# Nanobody variants against rice cyclin-dependent kinases regulatory subunit 1

The target was cyclin-dependent kinases regulatory subunit 1 from Oryza: MGQIQYSEKYFDDTYEYRHVVLPPEVAKLLPKNRLLSENEWRAIGVQQSRGWVHYAIHRPEPHIMLFRRPLNFQQQQEAAAAAAAQMLPK

The starting nanobody, numbered sequentially along the chain, was: EVQLVESGGGQVETGGSLRLSCQASGSWSSILGMAWFRQRPGKEREFVATILVSGDYTTYGSSVKGRFTISRDNAKSTVYLQMNSLKPEDTAVYYCYALLPSSESWGQGTQVTVSS

The two are predicted to dock like this:
């Protein structure tokens, strides 16, 4: 039984990226020609932290899922947590 | 089109067990995979477990691995979540989920409460 493989991250000026390689047993169940929501890609067994977006379909090797997330994602999460904490006294 | 109905939720003491059931009606044979998600109080909905159409591929969230087991019964169009060694942190609304080729379907949810 094959396992889902997760690449190291790579980056441009705006995003961090990762690709995920599906084994054949999982790949045959991948919905064709559409991007998956977080719930959908978790339902086929992909496990990664929040914020990753299935942003493109890799047509030459469709068993490889392409993900990206904003470079400042952790900063955005920290700012949201700080804002929520400041609202709690009320 | 698939409709999902959960059952088996309830209140149990820490260390106890529950088995959730999710019965699907409609196009069972078109389902690619069945999963459970949960939403704990004040938290975002999170992944619990999935079982794909073959039944040989299952995955679990890290917080439940080793304690929960997902299984399916094709004759009854039903997926189960056996929850053992329950903790107060497992208190949540548990949702059944079905992935189809061009859509997804959700159950209404069933409450699980684990008392200390």
């Amino acid at each position: 039984m094959g396992q889902i493989q997760y690449s190291e991250k790579y980056f441009d000026d705006t995003y961090e990226y990762r690709h995920v390689v599906l084994p054949p047993e999982v790949a045959k169940l991948l919905p064709k020609n559409r991007l998956l929501s977080e719930n959908e890609w978790r339902a086929i067994g992909v496990q990664q932290s929040r914020g990753w977006v299935h942003y493109a379909i890799h047509r030459p090797e469709p068993h490889i899922m392409l993900f990206r997330r904003p470079l400042n994602f952790q900063q955005q999460q920290e700012a949201a947590a700080a804002a929520a904490a400041q609202m709690l006294p009320k | 089109e698939v409709q999902l109905v959960e059952s088996g939720g309830g209140q149990v003491e820490t260390g106890g067990s529950l088995r959730l059931s999710c019965q699907a009606s409609g196009s069972w044979s078109s389902i690619l995979g069945m999963a459970w998600f949960r939403q704990r109080p004040g938290k975002e909905r999170e992944f619990v477990a999935t079982i794909l159409v073959s039944g040989d591929y299952t995955t679990y969230g890290s917080s439940v691995k080793g304690r929960f087991t997902i299984s399916r019964d094709n004759a009854k169009s039903t997926v189960y979540l056996q929850m053992n060694s329950l903790k107060p942190e497992d208190t949540a609304v548990y949702y059944c989920y079905a992935l189809l080729p061009s859509s997804e379907s959700w159950g209404q949810g069933t409450q699980v409460t684990v008392s200390s």

All structures and binding outcomes here were predicted by a computational model, and none was measured.

1. L52F/T59Y/E104D was predicted to diminish binding sharply relative to the starting design, which remained the template (the best design so far). Originally, L52 in CDR2 lay against target V26, L29 and I44, T59 touched target G45, and E104 in CDR3 sat near the like-charged target E40. The variant could not be placed reliably on the target, so contacts could not show which change was responsible.

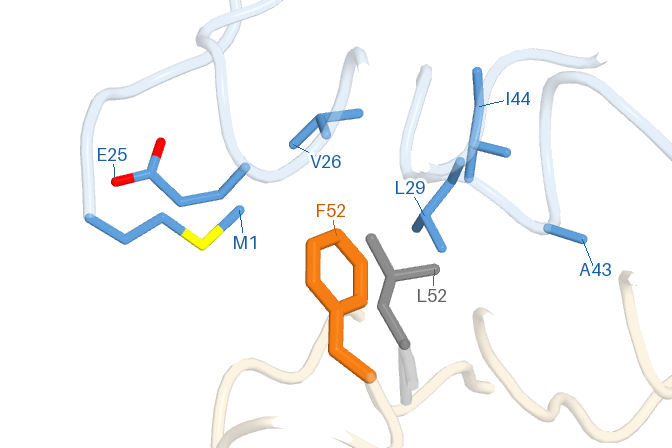
L52F near target V26, L29 and I44, with the old side chain in gray, the new one in orange and target residues in blue. These views use one predicted model apiece and draw its polar contacts as dashes; the text counts only contacts that most of the models share.

2. Y97F/L99R/S103A, all in CDR3, scored below the template. Y97 had rested on target N39, E40 and A43, L99 had met target E40, and S103 had been peripheral. The model settled on no clear binding mode. Arginine might have paired with the target's glutamate, but any such benefit did not make up for the changes as a whole.

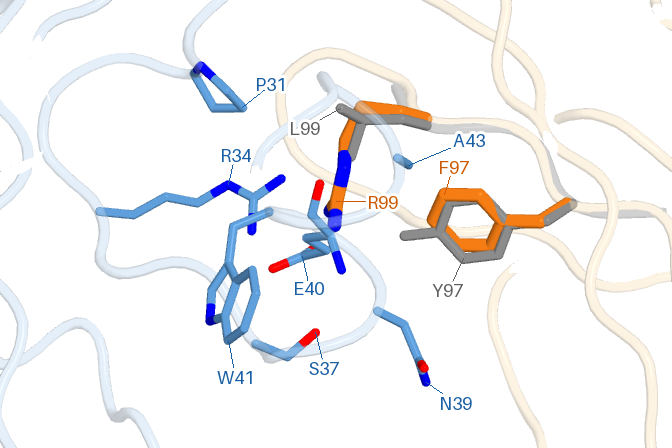
L99R and Y97F laid onto the template's pose, near target R34, N39, E40 and A43.

3. L52F/P101Q/S102D was predicted to boost binding and became the template. F52 covered the same hydrophobic patch as the leucine, target V26, L29 and I44. Q101 kept the proline's backbone hydrogen bond to target R34, added one to the backbone of target K32, and packed against target P31 and K32. D102, like the serine, only grazed target R34. Binder L99 gained target P31, while Y57 lost target I4. The longer, polar glutamine offered a plausible explanation, although no change was isolated.

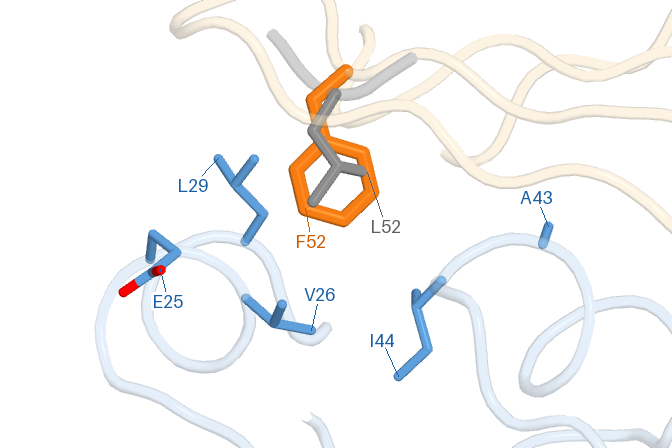
L52F beside target V26, L29 and I44.

4. With L32G/S54N/L99G, computed binding went down steeply. Binder L32 in CDR1 and L99 in CDR3 had both leaned on target P31, with L99 also reaching target E40, while S54 had only brushed target L29. No dependable complex emerged. The glycines probably removed the nonpolar cover around the target's proline and may also have loosened the loops.

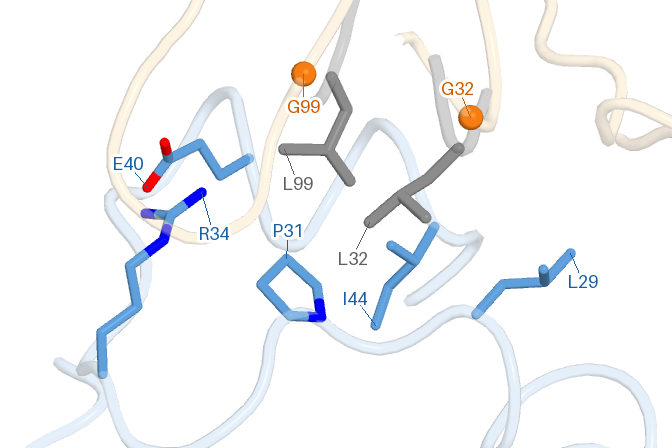
L99G and L32G laid onto the template's pose, near target L29, P31 and E40.

5. T58L/L99K/Q101D was expected to be a much weaker binder. T58 had made no consistent contact, but L99 and Q101 had both engaged the target's loop at P31. The variant's placement was uncertain. Aspartate is shorter than glutamine and has no side-chain hydrogen to donate to a backbone carbonyl, while lysine put a charge where leucine had packed. Either could have contributed.

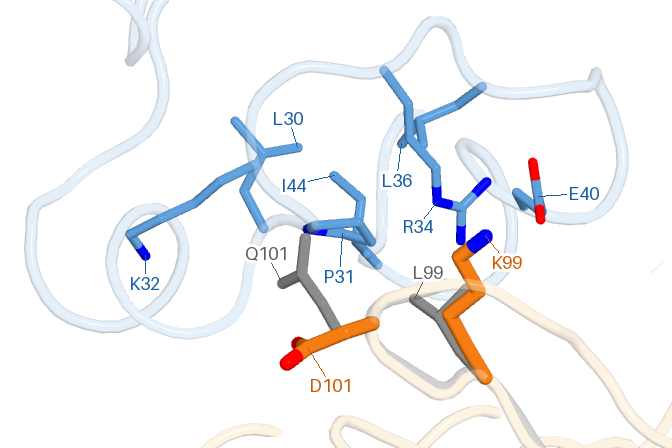
Q101D and L99K laid onto the template's pose, near target P31, K32, R34 and E40.

6. F52L/Q101P/E104R scored far below the template and yielded no trustworthy binding geometry. It withdrew the aromatic ring from target V26, L29 and I44 and the glutamine from target P31 and K32. It also reversed the charge near target E40, which looked helpful on electrostatic grounds. The accompanying reversions left the effect of that reversal unknown.

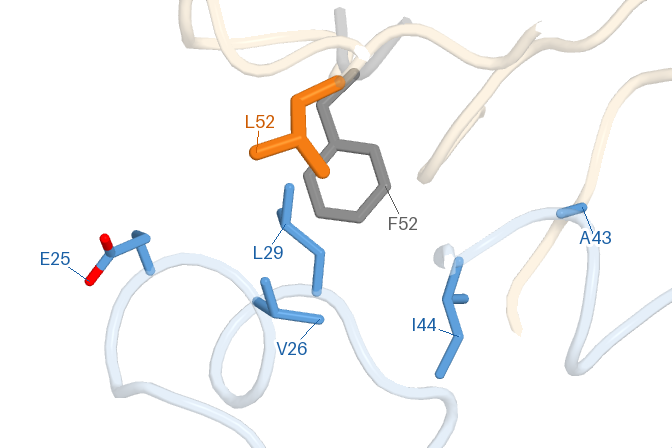
F52L laid onto the template's pose, beside target V26, L29 and I44.

7. Y97D alone was predicted to be severely damaging. The tyrosine had spread across N39, E40 and A43 on a target helix, and without it the model could not position the nanobody with confidence. Aspartate removed a broad packing surface and brought a negative charge toward target E40. Both probably mattered, and the single change identified Y97 as a key residue.

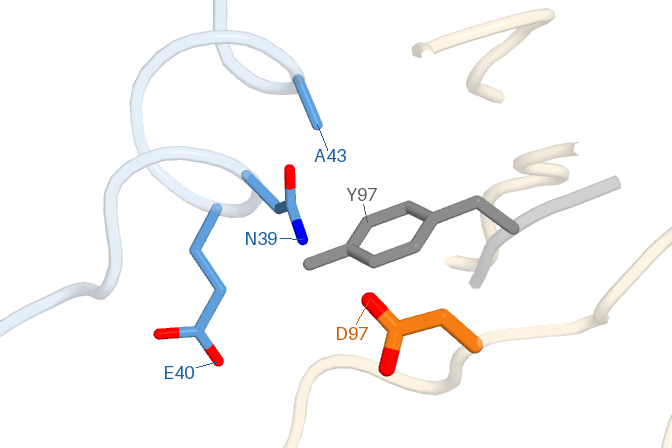
Y97D near target N39, E40 and A43.

8. Computed binding fell a long way with D56Q/L99V/Q101N. D56 had lacked a stable partner, whereas L99 had spanned target P31 and E40, and Q101 had reached the backbone of target K32. Both CDR3 changes kept the side chain's character but shortened it by a carbon. Reach may therefore have mattered, though the predicted complex was too uncertain to confirm this.

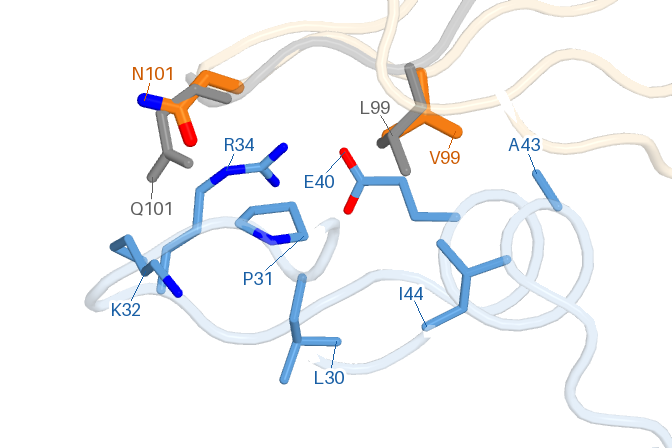
Q101N and L99V near target P31, K32, R34 and E40.

9. Y57L/Y97P/L99F was predicted to diminish binding greatly, with no reliable pose. In the template, Y57 in CDR2 touched target M1 and V26 and hydrogen-bonded to the backbone of target I44. Leucine offered neither a ring nor a hydroxyl. Proline also removed the important ring of Y97 and may have distorted the base of CDR3, so little could be learned about F99.

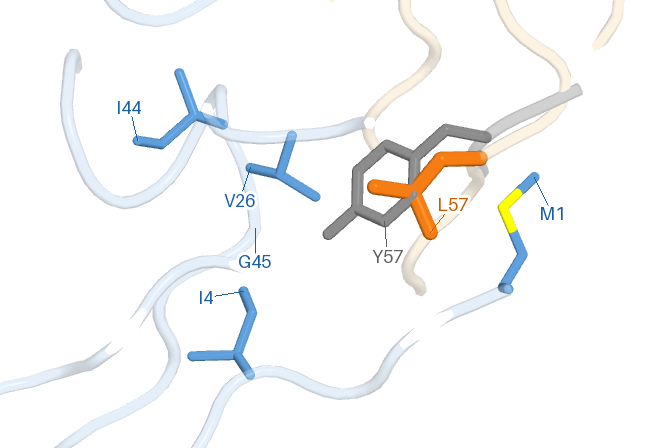
Y57L laid onto the template's pose, near target M1, V26 and I44.

10. G33A was predicted to be advantageous and was carried forward. The CDR1 glycine had made no lasting contact, and the alanine only just reached target A43. So light a touch did not readily explain the gain. The methyl group may have filled a small gap or steadied a flexible stretch of backbone.

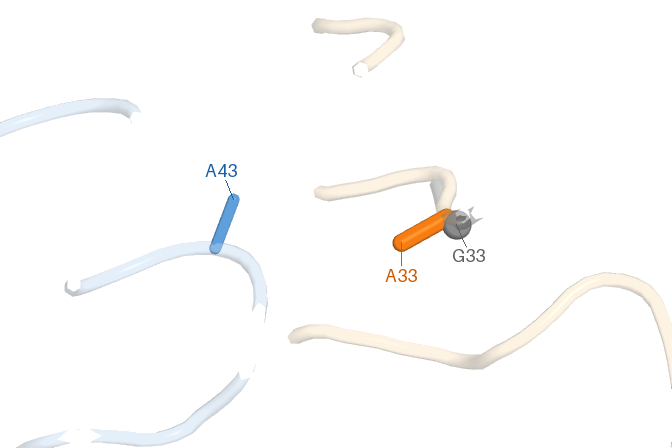
G33A near target A43.

11. L32W was expected to make a far weaker binder. The leucine had touched target P31, and the tryptophan extended over target L29 and L30 as well. However, binder Q101 lost both its packing against target P31 and its hydrogen bond to the backbone of target K32. The bulky ring apparently gained surface at the expense of a more useful CDR3 interaction.

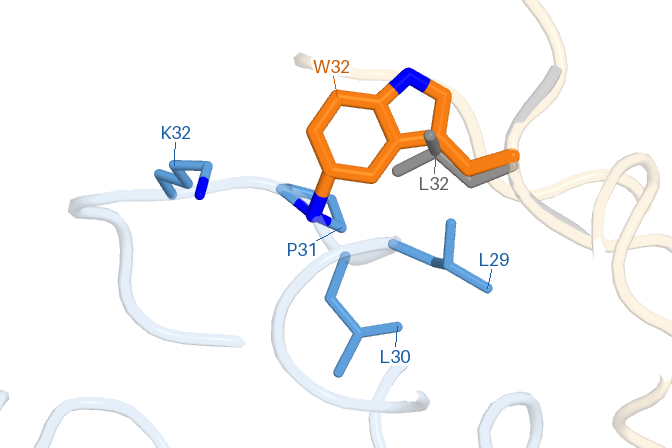
L32W beside target L29, L30, P31 and K32.

12. M34V/T59Y/E104D scored above the template and replaced it. T59 had hydrogen-bonded to target Q47, whereas Y59 reached the backbone of target G2 with a hydrogen bond and lay against target I4 and G45. Binder position 34 stayed out of steady contact, and D104 remained near the like-charged target E40. Binder A35 and F37 gained target A43, and binder F47 gained target Q47. The tyrosine's reach was the most visible benefit, but the changes were not separated. T59Y and E104D had also appeared in variant 1, so their effect seemed to depend on the surrounding sequence.

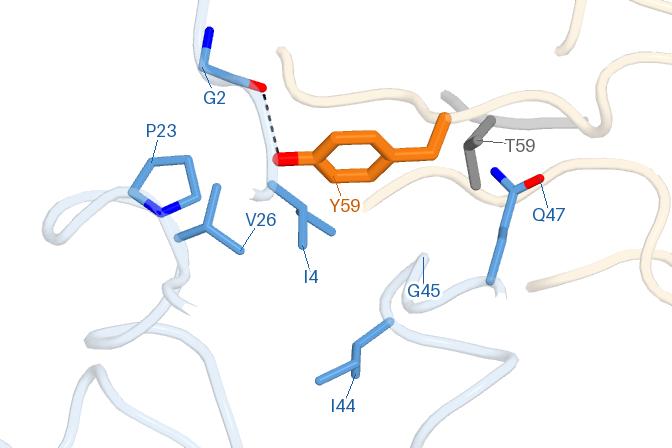
T59Y near target G2, I4, G45 and Q47.

13. F52W lowered computed binding. Tryptophan kept the phenylalanine's contacts with target V26, L29, L30 and I44 and added a hydrogen bond to the backbone of target I44. Elsewhere, framework F37 came away from target A43. The larger ring may have shifted the nanobody enough to outweigh the new bond.

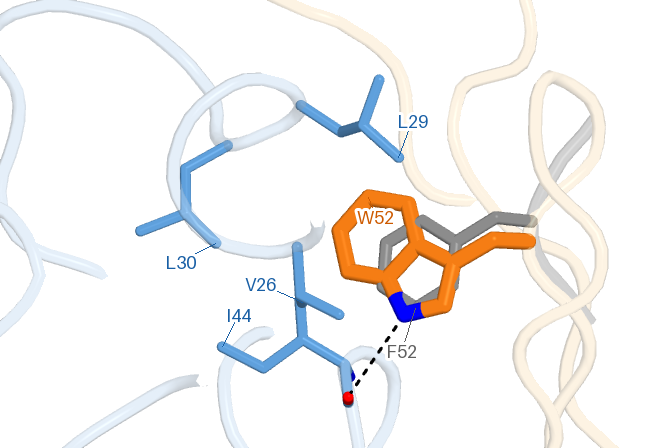
F52W against target V26, L29, L30 and I44.

14. Y59T/Q101P/D102S, which restored starting residues, was predicted to be highly damaging. T59 only skimmed target G45 and Q47, giving up target G2 and I4. P101 kept the backbone bond to target R34 but lost target P31 and K32, and position 102 remained marginal. Binder F37, F52 and Y57 lost contact with target A43, L30 and L29, respectively. This suggested that Y59 and Q101 together helped seat the residues between them.

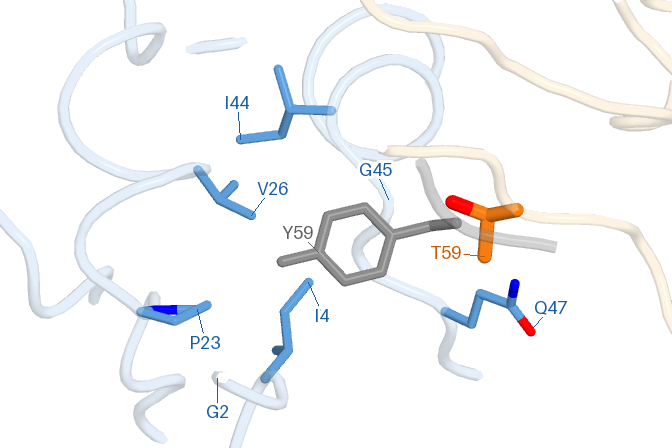
Y59T near target G2, I4, G45 and Q47.

15. S54I/Y97Q/L99D scored well below the template, and its position on the target was unresolved. S54 had been at the fringe near target L29. Y97 had packed along target N39, E40 and A43 and hydrogen-bonded to the E40 backbone, while L99 had met target P31 and E40. Losing the ring and placing an acid beside the target's glutamate were likely liabilities, as in variant 7.

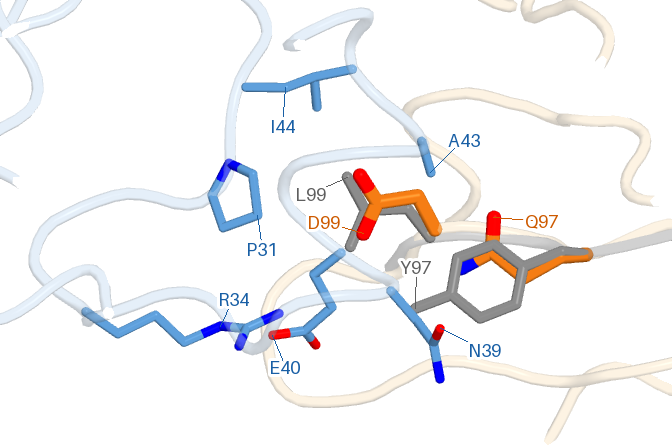
L99D and Y97Q laid onto the template's pose, near target P31, N39, E40 and A43.

16. Y59Q was expected to be a weaker binder. Glutamine retained target G45 but lost target I4 and the hydrogen bond to target G2. Binder Y57 gained a bond to the backbone of target I44 while leaving target E25, and binder F37 and F52 slipped off target A43 and L30, respectively. This single change supported a role for the tyrosine itself, probably through a rigid ring that both packed and held its hydroxyl far out.

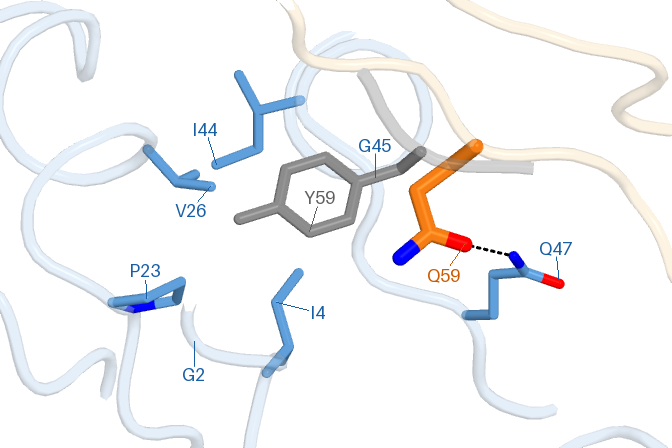
Y59Q near target G2, I4 and G45.

17. Q101W was predicted to diminish binding substantially. Tryptophan lay against target L30 and P31 and kept the backbone bond to target R34, but the bond to target K32 disappeared. Binder L32 gained target L30, while L99 lost target P31 and framework R45 lost its backbone bond to target R50. As in variant 11, added bulk at this loop seemed to displace better interactions.

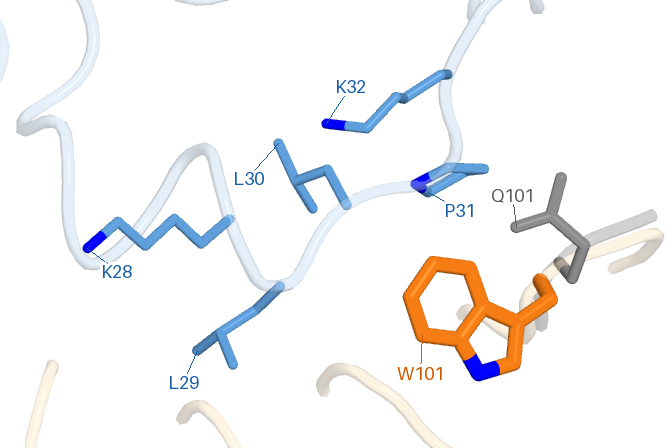
Q101W near target L30, P31 and K32.

The best design was variant 12, which carried G33A/M34V/L52F/T59Y/P101Q/S102D/E104D. It had a confidently modelled interface and was expected to be a much stronger binder than the starting nanobody.

Its sequence was: EVQLVESGGGQVETGGSLRLSCQASGSWSSILAVAWFRQRPGKEREFVATIFVSGDYTYYGSSVKGRFTISRDNAKSTVYLQMNSLKPEDTAVYYCYALLQDSDSWGQGTQVTVSS

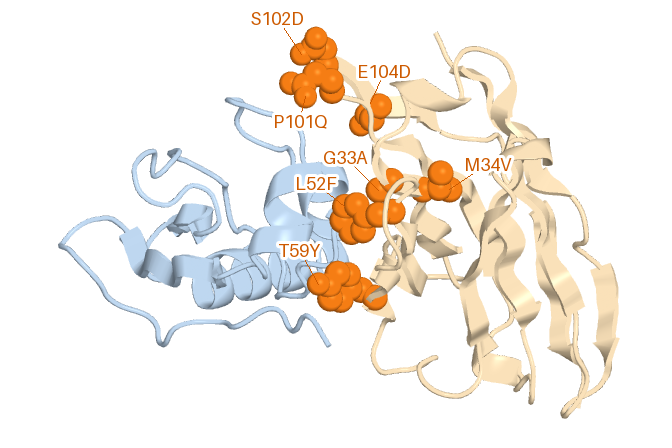
The final complex, with the target in pale blue, the nanobody in pale orange and the side chains that differ from the start as orange spheres.

The predictions favored a binder that covered the target's two helices with well-fitted aromatic rings and bonded to the backbone of the neighboring loops. Binder F52 and Y57 covered the hydrophobic surface around target V26 and L29, and Y97 lay along target N39, E40 and A43. At the edges, the preferred residues were tyrosine at 59, reaching target G2 and I4, and glutamine at 101, reaching the target K32 backbone. Leucines at binder 32 and 99 flanked target P31, and alanine was favored over glycine at 33. The final interface also relied on unvaried residues: binder F37, F47 and T50 around target R42 and A43, binder E44 in a salt bridge with target R50, and binder L100 bonded through its backbone to target R34.

The predictions argued against tryptophan at binder 32, 52 or 101, aspartate at 97 and glutamine at 59. Every variant that replaced L99 also scored lower, although always alongside other changes. The separate value of binder V34, D102 and D104 remained unknown, and D104 still faced a like charge. Overall, the model favored side chains that added a contact while leaving the rest of the interface seated.